The starting design is a nanobody modelled against an XRE family transcriptional regulator from Eubacteriales, or possibly one domain of it. It sits on a largely helical surface, held by its three CDR loops and some framework residues.

The target sequence is: MNSDYDIESTEHLLQELKKIKLNPKALHAFQEQYTPHHSFQSLSDYLNYYIAEHPNLETRKICIDANITPSYGNQIFNGTKKRPGKYKLIPICIAMGMSLTETNRALRLAEAAELDPRNKQDMALIICINEKVRTTYEVNEFLTAAELPPLE

The starting nanobody is: EVQLQASGGGFVQPGGSLRLSCAASGSISSLYAVGWFRQAPGKEREFVSAIRWKYGEKSYYADSVKGRFTISRDNSKNTVYLQMNSLRAEDTATYYCAPRGNGGQYDDDRYWGQGTQVTVSS

Computed backbone of the complex, before any changes:
Amino acid sequence: MNSDYDIESTEHLLQELKKIKLNPKALHAFQEQYTPHHSFQSLSDYLNYYIAEHPNLETRKICIDANITPSYGNQIFNGTKKRPGKYKLIPICIAMGMSLTETNRALRLAEAAELDPRNKQDMALIICINEKVRTTYEVNEFLTAAELPPLE
Amino acid sequence: EVQLQASGGGFVQPGGSLRLSCAASGSISSLYAVGWFRQAPGKEREFVSAIRWKYGEKSYYADSVKGRFTISRDNSKNTVYLQMNSLRAEDTATYYCAPRGNGGQYDDDRYWGQGTQVTVSS
């Protein structure tokens, strides 16, 4: 739905910044004109905003569907675990029903590599996201059938 | 940690109205949102309504209550309200309020609290 919008917004913003001179006044003028597309401060801030936007999401069910412990999930959602690994975060995003663009935003906020469509395992994960698979169990069935390593 | 307590339930005839209150133990402004949920005996807890104020104010309603229920926040009273109009028998349930998007999983008892009973019967 909005995956291309976020990618184009980043590229558009970068093109606009090319026009800004090395001048504090010009920077400040641009910053005053800039209307942020929800500038999140952290992974946990983004995930909690997403839960608030999707009232049917519940963190307990997210953890069950992602096959993670409540303690580990709590660390991510409360911000204690700021940089979960790429393949630890992806199951959470899948359980939340995120799009590819939304998942890649979470990965960026965690300072992890985005899903790479040239990577064979990531190809399979992208397909799972696009097909709206919701549980790590289903993801691992697909990965195993495709002779790829399952997510832990 | 902000704790929420639901109150204001009672007995009402079909077509009647009630207003539920969700009072916070600390500053409600520290939360992203508050949601209302309900659970009838023998059924799973279901979403009713939510109000988010972090990153702009927005209200959400389950399809079954749209047009009949209104959620609001009074920051000066540290309270979220659920105005329930045109009540029906199927609205009979224990109603709970809970924080949304403040991170972490809580024990069921601490997260949901005692709730407040709403009974709609002629």

Numbering runs sequentially along each chain and follows no antibody scheme. The binder's Tyr32, Arg52, Tyr55, Lys58 and Tyr60 line the target's helix from Asp45 to Glu53, while its Phe47 and Arg100 meet the following loop at Pro55. All structures and effects here come from comparing computer predictions of the interface, and none is measured.

## Arg100 to Gly

The binder's Arg100, in CDR3, lies against the target's Pro55 and hydrogen-bonds to the backbone of Pro55 and Leu57. Does changing it to Gly make the association less stable?

Yes, the predicted association is less stable, and the mutant cannot be placed reliably. Glycine has no side chain to reach the target's loop, so an anchor is probably lost.

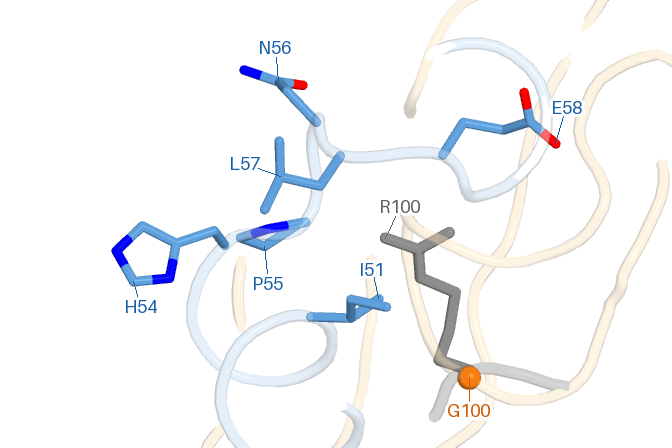
Arg100 to Gly, laid onto the earlier pose near the target's Pro55 and Leu57, with the old side chain gray, the new residue orange and target residues blue. These views use one predicted model apiece and draw its polar contacts as dashes; only those that persist from model to model count as bonds in the text.

## Tyr32 to Val and Tyr55 to Asp

Both tyrosines touch and hydrogen-bond to the target's Asp45. Tyr32, in CDR1, also meets its Asn48, and Tyr55, in CDR2, its Phe40 and Tyr49. Do Val32 and Asp55 together strengthen the binder's hold?

No, predicted binding gets weaker, and the pose is uncertain. Both rings and their hydroxyls are gone, and Asp55 may repel the target's Asp45, though the two effects cannot be separated.

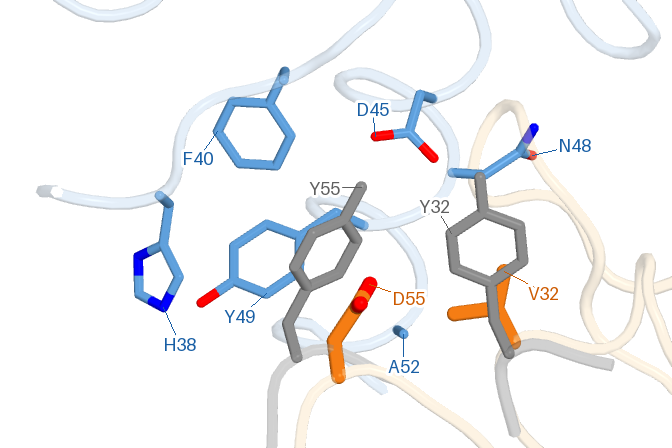
Tyr32 to Val and Tyr55 to Asp, laid onto the earlier pose near the target's Phe40, Asp45, Asn48 and Tyr49.

## Arg100 to Gln and Gln105 to Trp

In CDR3, Arg100 bonds to the target's loop backbone, while Gln105 only grazes the target's Asn74. Does binding rise with Gln100 and Trp105?

No, it is predicted to fall, and no dependable pose emerges. Glutamine can donate hydrogen bonds, but it is shorter than arginine and uncharged. The bulky tryptophan may also contribute.

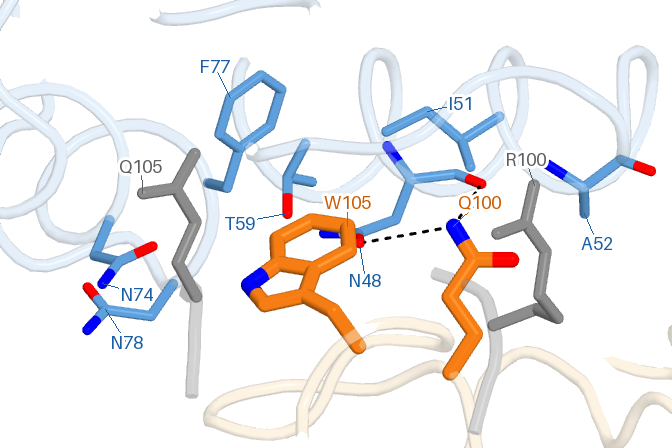
Arg100 to Gln and Gln105 to Trp, with the target's Asn48, Ile51, Thr59 and Asn74.

## Tyr55 to Trp and Tyr106 to Leu

Tyr55 rests against the target's Phe40, Asp45 and Tyr49, while Tyr106, in CDR3, has no lasting contact. Do Trp55 and Leu106 make the association less stable?

No, the predicted association is more stable, and this mutant becomes the running best. Trp55 still hydrogen-bonds to the target's Asp45 and lies along Asp45, Asn48 and Tyr49, while Leu106 reaches the target's Pro70. Added packing at either site may outweigh the drawbacks: the binder's Tyr32 lets go of Asp45, its Arg52 leaves Tyr49, and its Asp107 nears the target's like-charged Glu58.

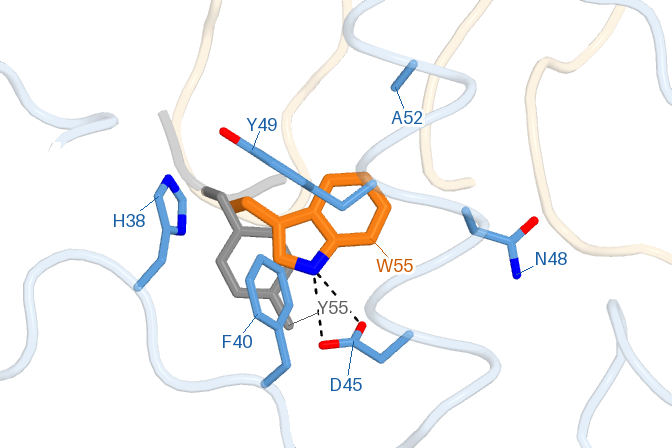
Tyr55 to Trp, with the target's Phe40, Asp45, Asn48 and Tyr49.

## Arg100 to Leu

Arg100 both touches the target's Pro55 and bonds to the backbone there. Does leucine in its place strengthen the hold?

No, modelled binding weakens, even though the binder's Asp107 moves clear of the target's Glu58. Leu100 keeps the Pro55 contact but loses the hydrogen bonds, which suggests that nonpolar contact alone is not enough.

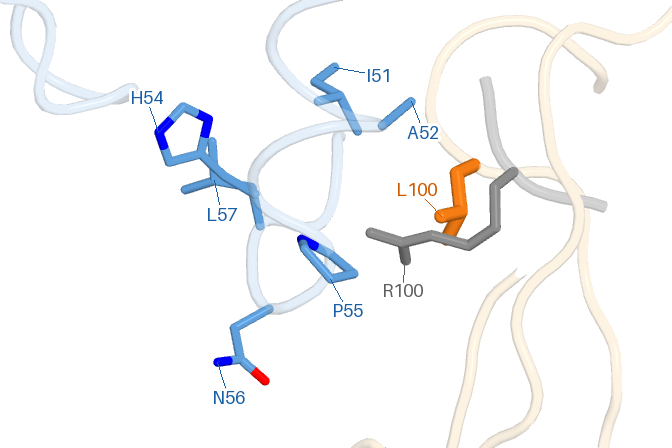
Arg100 to Leu, with the target's Pro55 and Leu57.

## Lys54 to Gln and Arg100 to Asn

Lys54, in CDR2, forms a salt bridge with the target's Asp45, and Arg100 holds the target's loop. Does binding rise with Gln54 and Asn100?

No, predicted binding falls sharply, and the binder's placement is unclear. Two positive charges vanish, and asparagine is probably too short to reach the loop. Either loss could dominate.

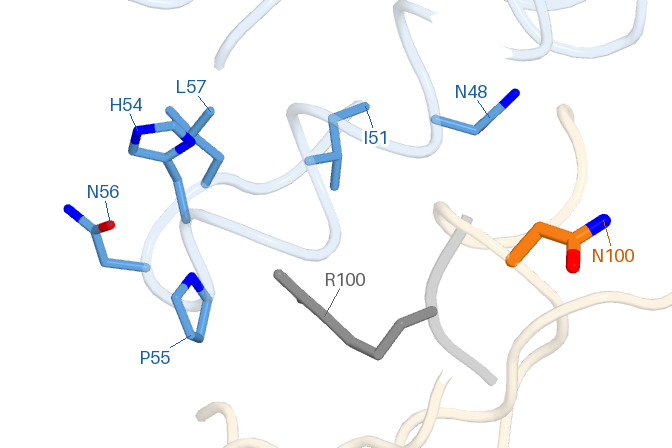
Arg100 to Asn, with the target's His54, Pro55 and Leu57.

## Trp55 to Gly

Trp55 covers the target's Asp45, Asn48 and Tyr49 and hydrogen-bonds to Asp45. Does changing it to Gly make the association less stable?

Yes, the predicted association is far less stable, with no trustworthy pose. Removing the ring probably leaves this face of the helix uncovered, and glycine may also loosen CDR2.

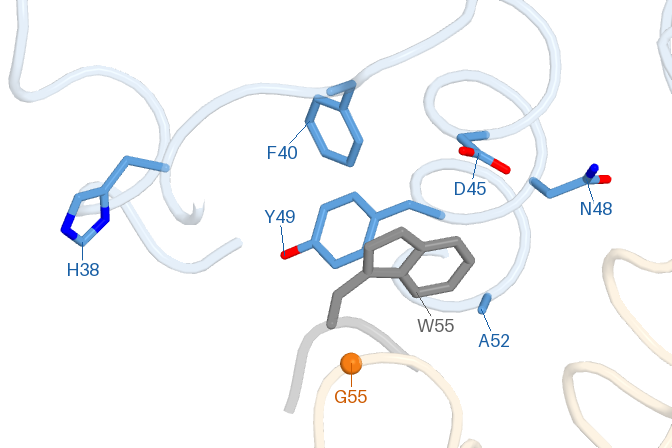
Trp55 to Gly, with the target's Phe40, Asp45, Asn48 and Tyr49.

## Trp53 to Thr and Asn102 to Gly

Trp53, in CDR2, makes no consistent contact, and Asn102, in CDR3, only brushes the target's Asn48. Do Thr53 and Gly102 strengthen the hold?

Yes, predicted binding strengthens, and both mutations join the running best. Thr53 stays off the target, while Gly102 hydrogen-bonds to Asn48 through its backbone. The binder's Tyr32 regains its bond to the target's Asp45, Arg100 adds one to the target's His54 backbone, and Gln105 bonds to the target's Thr59. The binder's Asp107 draws away from the target's Glu58 and Arg60. Glycine may let CDR3 settle closer, although Thr53 could help indirectly.

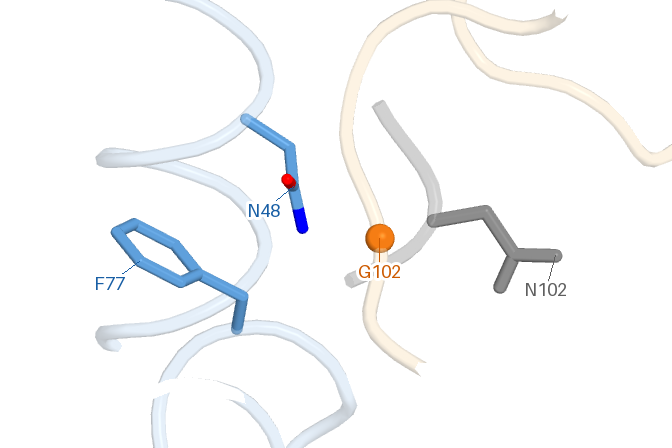
Asn102 to Gly, with the target's Asn48 and Phe77.

## Arg100 to Phe

Arg100 now bonds to the backbone of the target's His54, Pro55 and Leu57. Does binding rise with phenylalanine here?

No, computed binding drops steeply. Phe100 still touches Pro55, and the binder's Tyr60 gains a bond to the target's Ala52 backbone. As with leucine, the likely problem is that the side chain offers no hydrogen-bond donors to the loop's carbonyls.

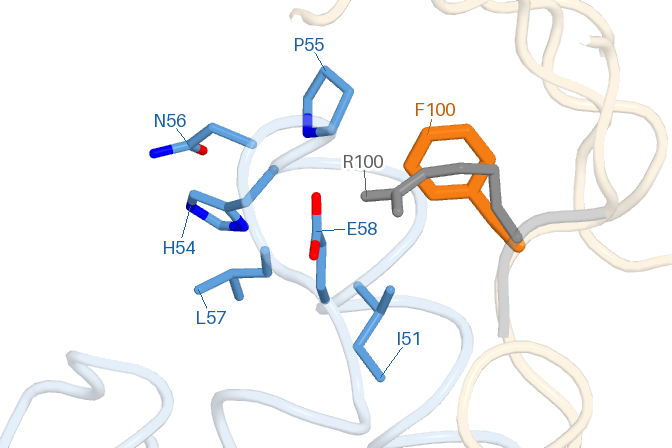
Arg100 to Phe, with the target's His54, Pro55 and Leu57.

## Trp55 to Tyr

In the running best, Trp55 spans the target's Phe40, Asp45, Asn48 and Tyr49. Does returning it to Tyr make the association less stable?

Yes, the modelled association is less stable. Tyr55 hydrogen-bonds to Asp45 but lies against only Phe40 and Tyr49, and the binder's Gln105 loses its bond to the target's Thr59. With this position tested alone, the broader ring appears to be worth more than tyrosine's hydrogen bond.

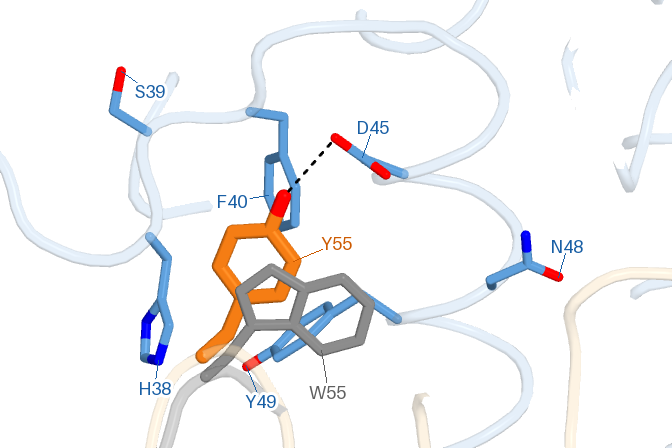
Trp55 to Tyr, with the target's Phe40, Asp45, Asn48 and Tyr49.

## Leu106 to Val

Leu106 leans on the target's Pro70 and Asn74. Does valine here strengthen the hold?

No, predicted binding stays roughly where it was, and Leu106 is kept. The shorter Val106 only skims Asn74, so leucine's contacts seem to contribute little at this stage.

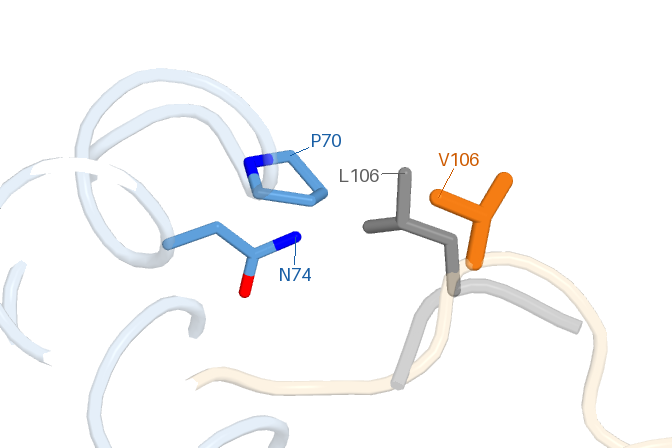
Leu106 to Val, with the target's Pro70 and Asn74.

## Tyr32 to Gln

Tyr32 hydrogen-bonds to the target's Asp45 and rests against Asn48. Does binding rise with glutamine in its place?

No, it is expected to fall. Gln32 touches and bonds to Asn48 but leaves Asp45, which gains a salt bridge from the binder's Lys54. A flexible amide may be a poor substitute for a rigid ring that reaches both target residues.

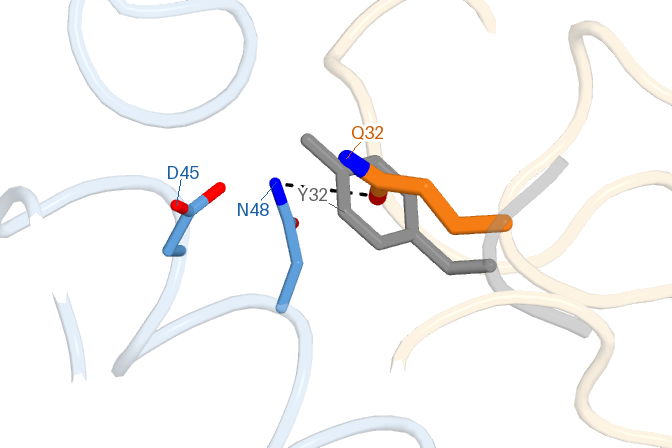
Tyr32 to Gln, with the target's Asp45 and Asn48.

## Arg52 to Asn

Arg52, in CDR2, touches the target's Ala52 and forms a salt bridge with its Glu53. Does changing it to Asn make the association less stable?

No, the predicted association is more stable, giving a new running best. Asn52 hydrogen-bonds to Glu53, the binder's Lys54 pairs with the target's Asp45, and Trp55 slips off the target's Asn48. Since the binder's Lys58 already supplies a positive charge near Glu53, a compact neutral donor may fit better than another long cation.

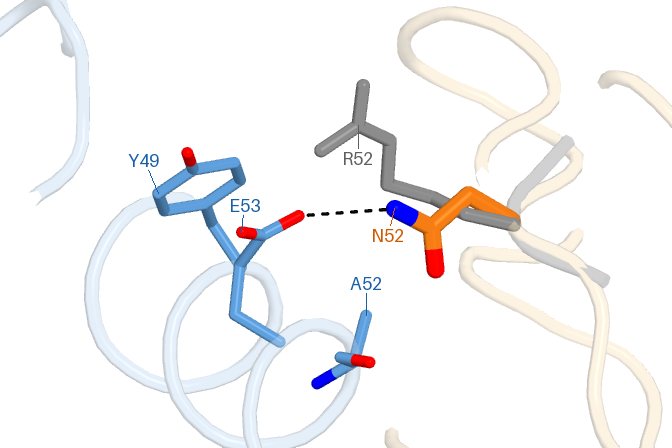
Arg52 to Asn, with the target's Tyr49, Ala52 and Glu53.

## Gly102 to Met

Gly102 bonds through its backbone to the target's Asn48. Does methionine here strengthen the hold?

No, predicted binding gets much weaker. Met102 loses that bond and hardly meets Asn48, while the binder's Leu106 comes away from the target's Cys63, Gly73 and Asn74. The added side chain probably displaces CDR3.

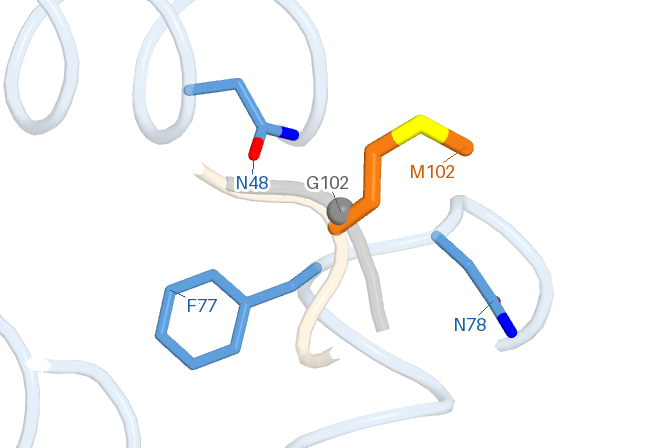
Gly102 to Met, with the target's Asn48, Phe77 and Asn78.

## Gly104 to Val

Gly104, in CDR3, makes only glancing contact with the target's Asn74. Does binding rise with valine here?

Yes, computed binding rises, and Val104 enters the running best. It nestles among the target's Thr59, Arg60, Cys63, Pro70, Gly73, Asn74 and Phe77, and its backbone bonds to Asn74. The binder's Gly103 gains a backbone bond to Thr59, while Leu106 gives up Thr59, Arg60 and Cys63. Valine's small, branched, nonpolar side chain appears to fill a pocket between helices that glycine cannot.

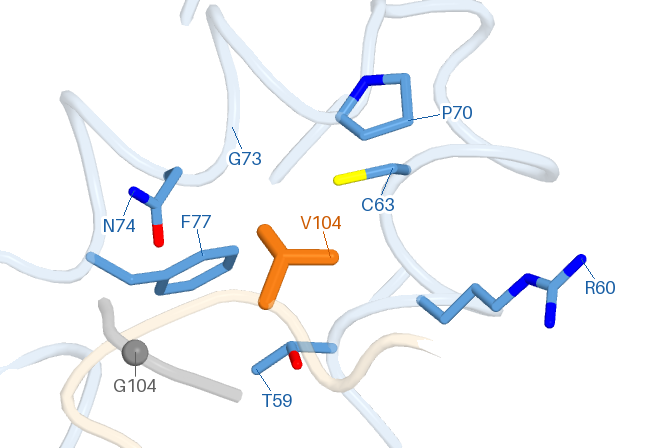
Gly104 to Val, with the old binder laid onto the new pose among the target's Thr59, Cys63, Pro70, Asn74 and Phe77.

## Gly102 to Tyr

Gly102 retains its backbone bond to the target's Asn48. Does tyrosine here make the association less stable?

Yes, the predicted association is much less stable. Tyr102 loses the bond and scarcely touches Asn48, and the binder's Arg100 parts from the target's Ile51. There seems to be too little room for a ring.

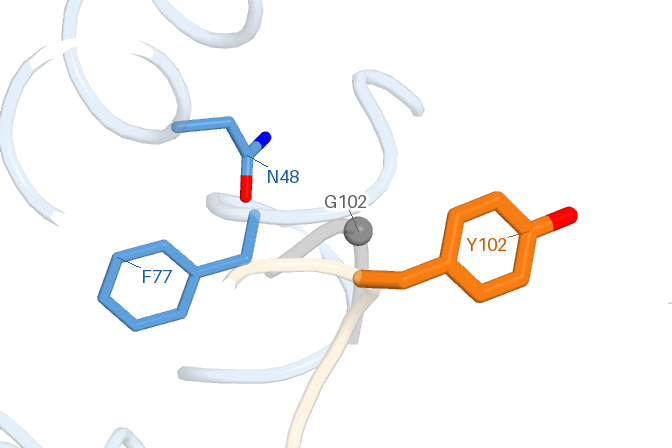
Gly102 to Tyr, with the target's Asn48 and Phe77.

## Gly102 to Arg

Gly102 meets the target's Asn48 with backbone alone. Does an arginine side chain strengthen the hold?

No, modelled binding is far weaker. Arg102 keeps the backbone bond, so the contacts do not explain the drop. Crowding, or a loop shape that suits glycine, would fit this result as well as those for methionine and tyrosine.

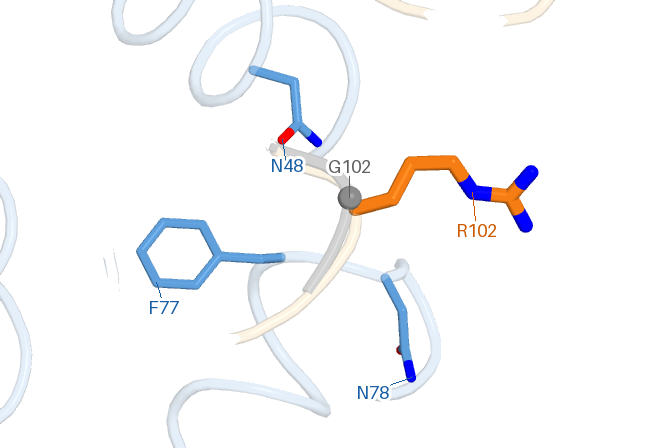
Gly102 to Arg, with the target's Asn48, Phe77 and Asn78.

## Gly102 to Glu and Asp107 to Gly

Gly102 bonds to the target's Asn48, and Asp107, also in CDR3, forms a salt bridge with the target's Arg60. Does binding rise with Glu102 and Gly107?

No, predicted binding falls a long way, and the pose is unresolved. Another long side chain at 102 may be enough to explain this, but the salt bridge partner is removed too.

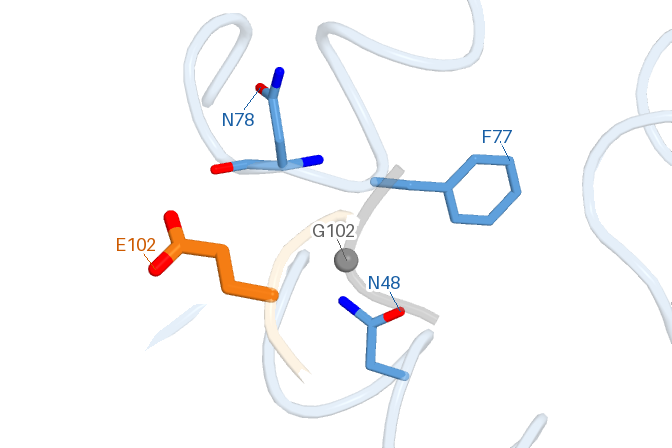
Gly102 to Glu, with the target's Asn48, Phe77 and Asn78.

## The best design overall

The best design carries Arg52 to Asn, Trp53 to Thr, Tyr55 to Trp, Asn102 to Gly, Gly104 to Val and Tyr106 to Leu. Its predicted binding is far better than the starting design's, though the modelled interface is only moderately certain.

Its sequence is: EVQLQASGGGFVQPGGSLRLSCAASGSISSLYAVGWFRQAPGKEREFVSAINTKWGEKSYYADSVKGRFTISRDNSKNTVYLQMNSLRAEDTATYYCAPRGGGVQLDDDRYWGQGTQVTVSS

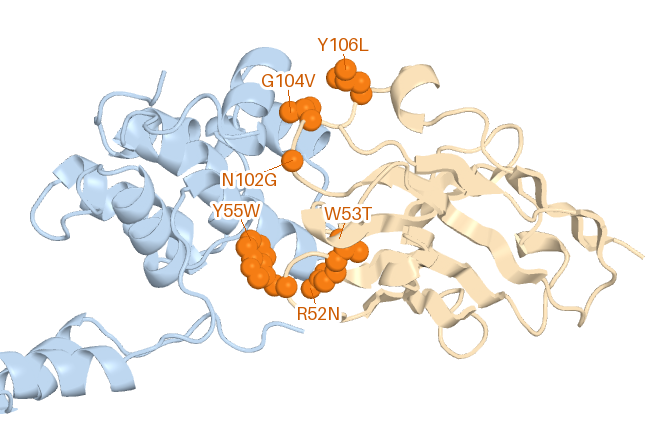
The whole final complex, with the target pale blue, the binder pale orange and the side chains that differ from the start as orange spheres.

## What does this target want from a binder?

Along the target's helix from Asp45 to Glu53, the predictions favor aromatic cover with polar partners around it. That means a broad ring at binder position 55, with Trp preferred to Tyr, and Tyr at 32. Near the target's Glu53, they favor a compact Asn at 52 over Arg, alongside the binder's Lys58 and Tyr60. The binder's Lys54 and Asp107 pair with the target's Asp45 and Arg60, though neither is tested alone.

In CDR3, the predictions favor Arg100, whose long side chain donates hydrogen bonds to the target's backbone from Ile51 to Leu57. They also favor Gly102 close against the target's Asn48, and a small nonpolar Val104 in the pocket by its Cys63, Pro70 and Phe77. Position 106 looks tolerant of either Leu or Val.

The changes they disfavor are shortening Arg100 or making it nonpolar, removing the rings at 32 or 55, and putting a large side chain at 102.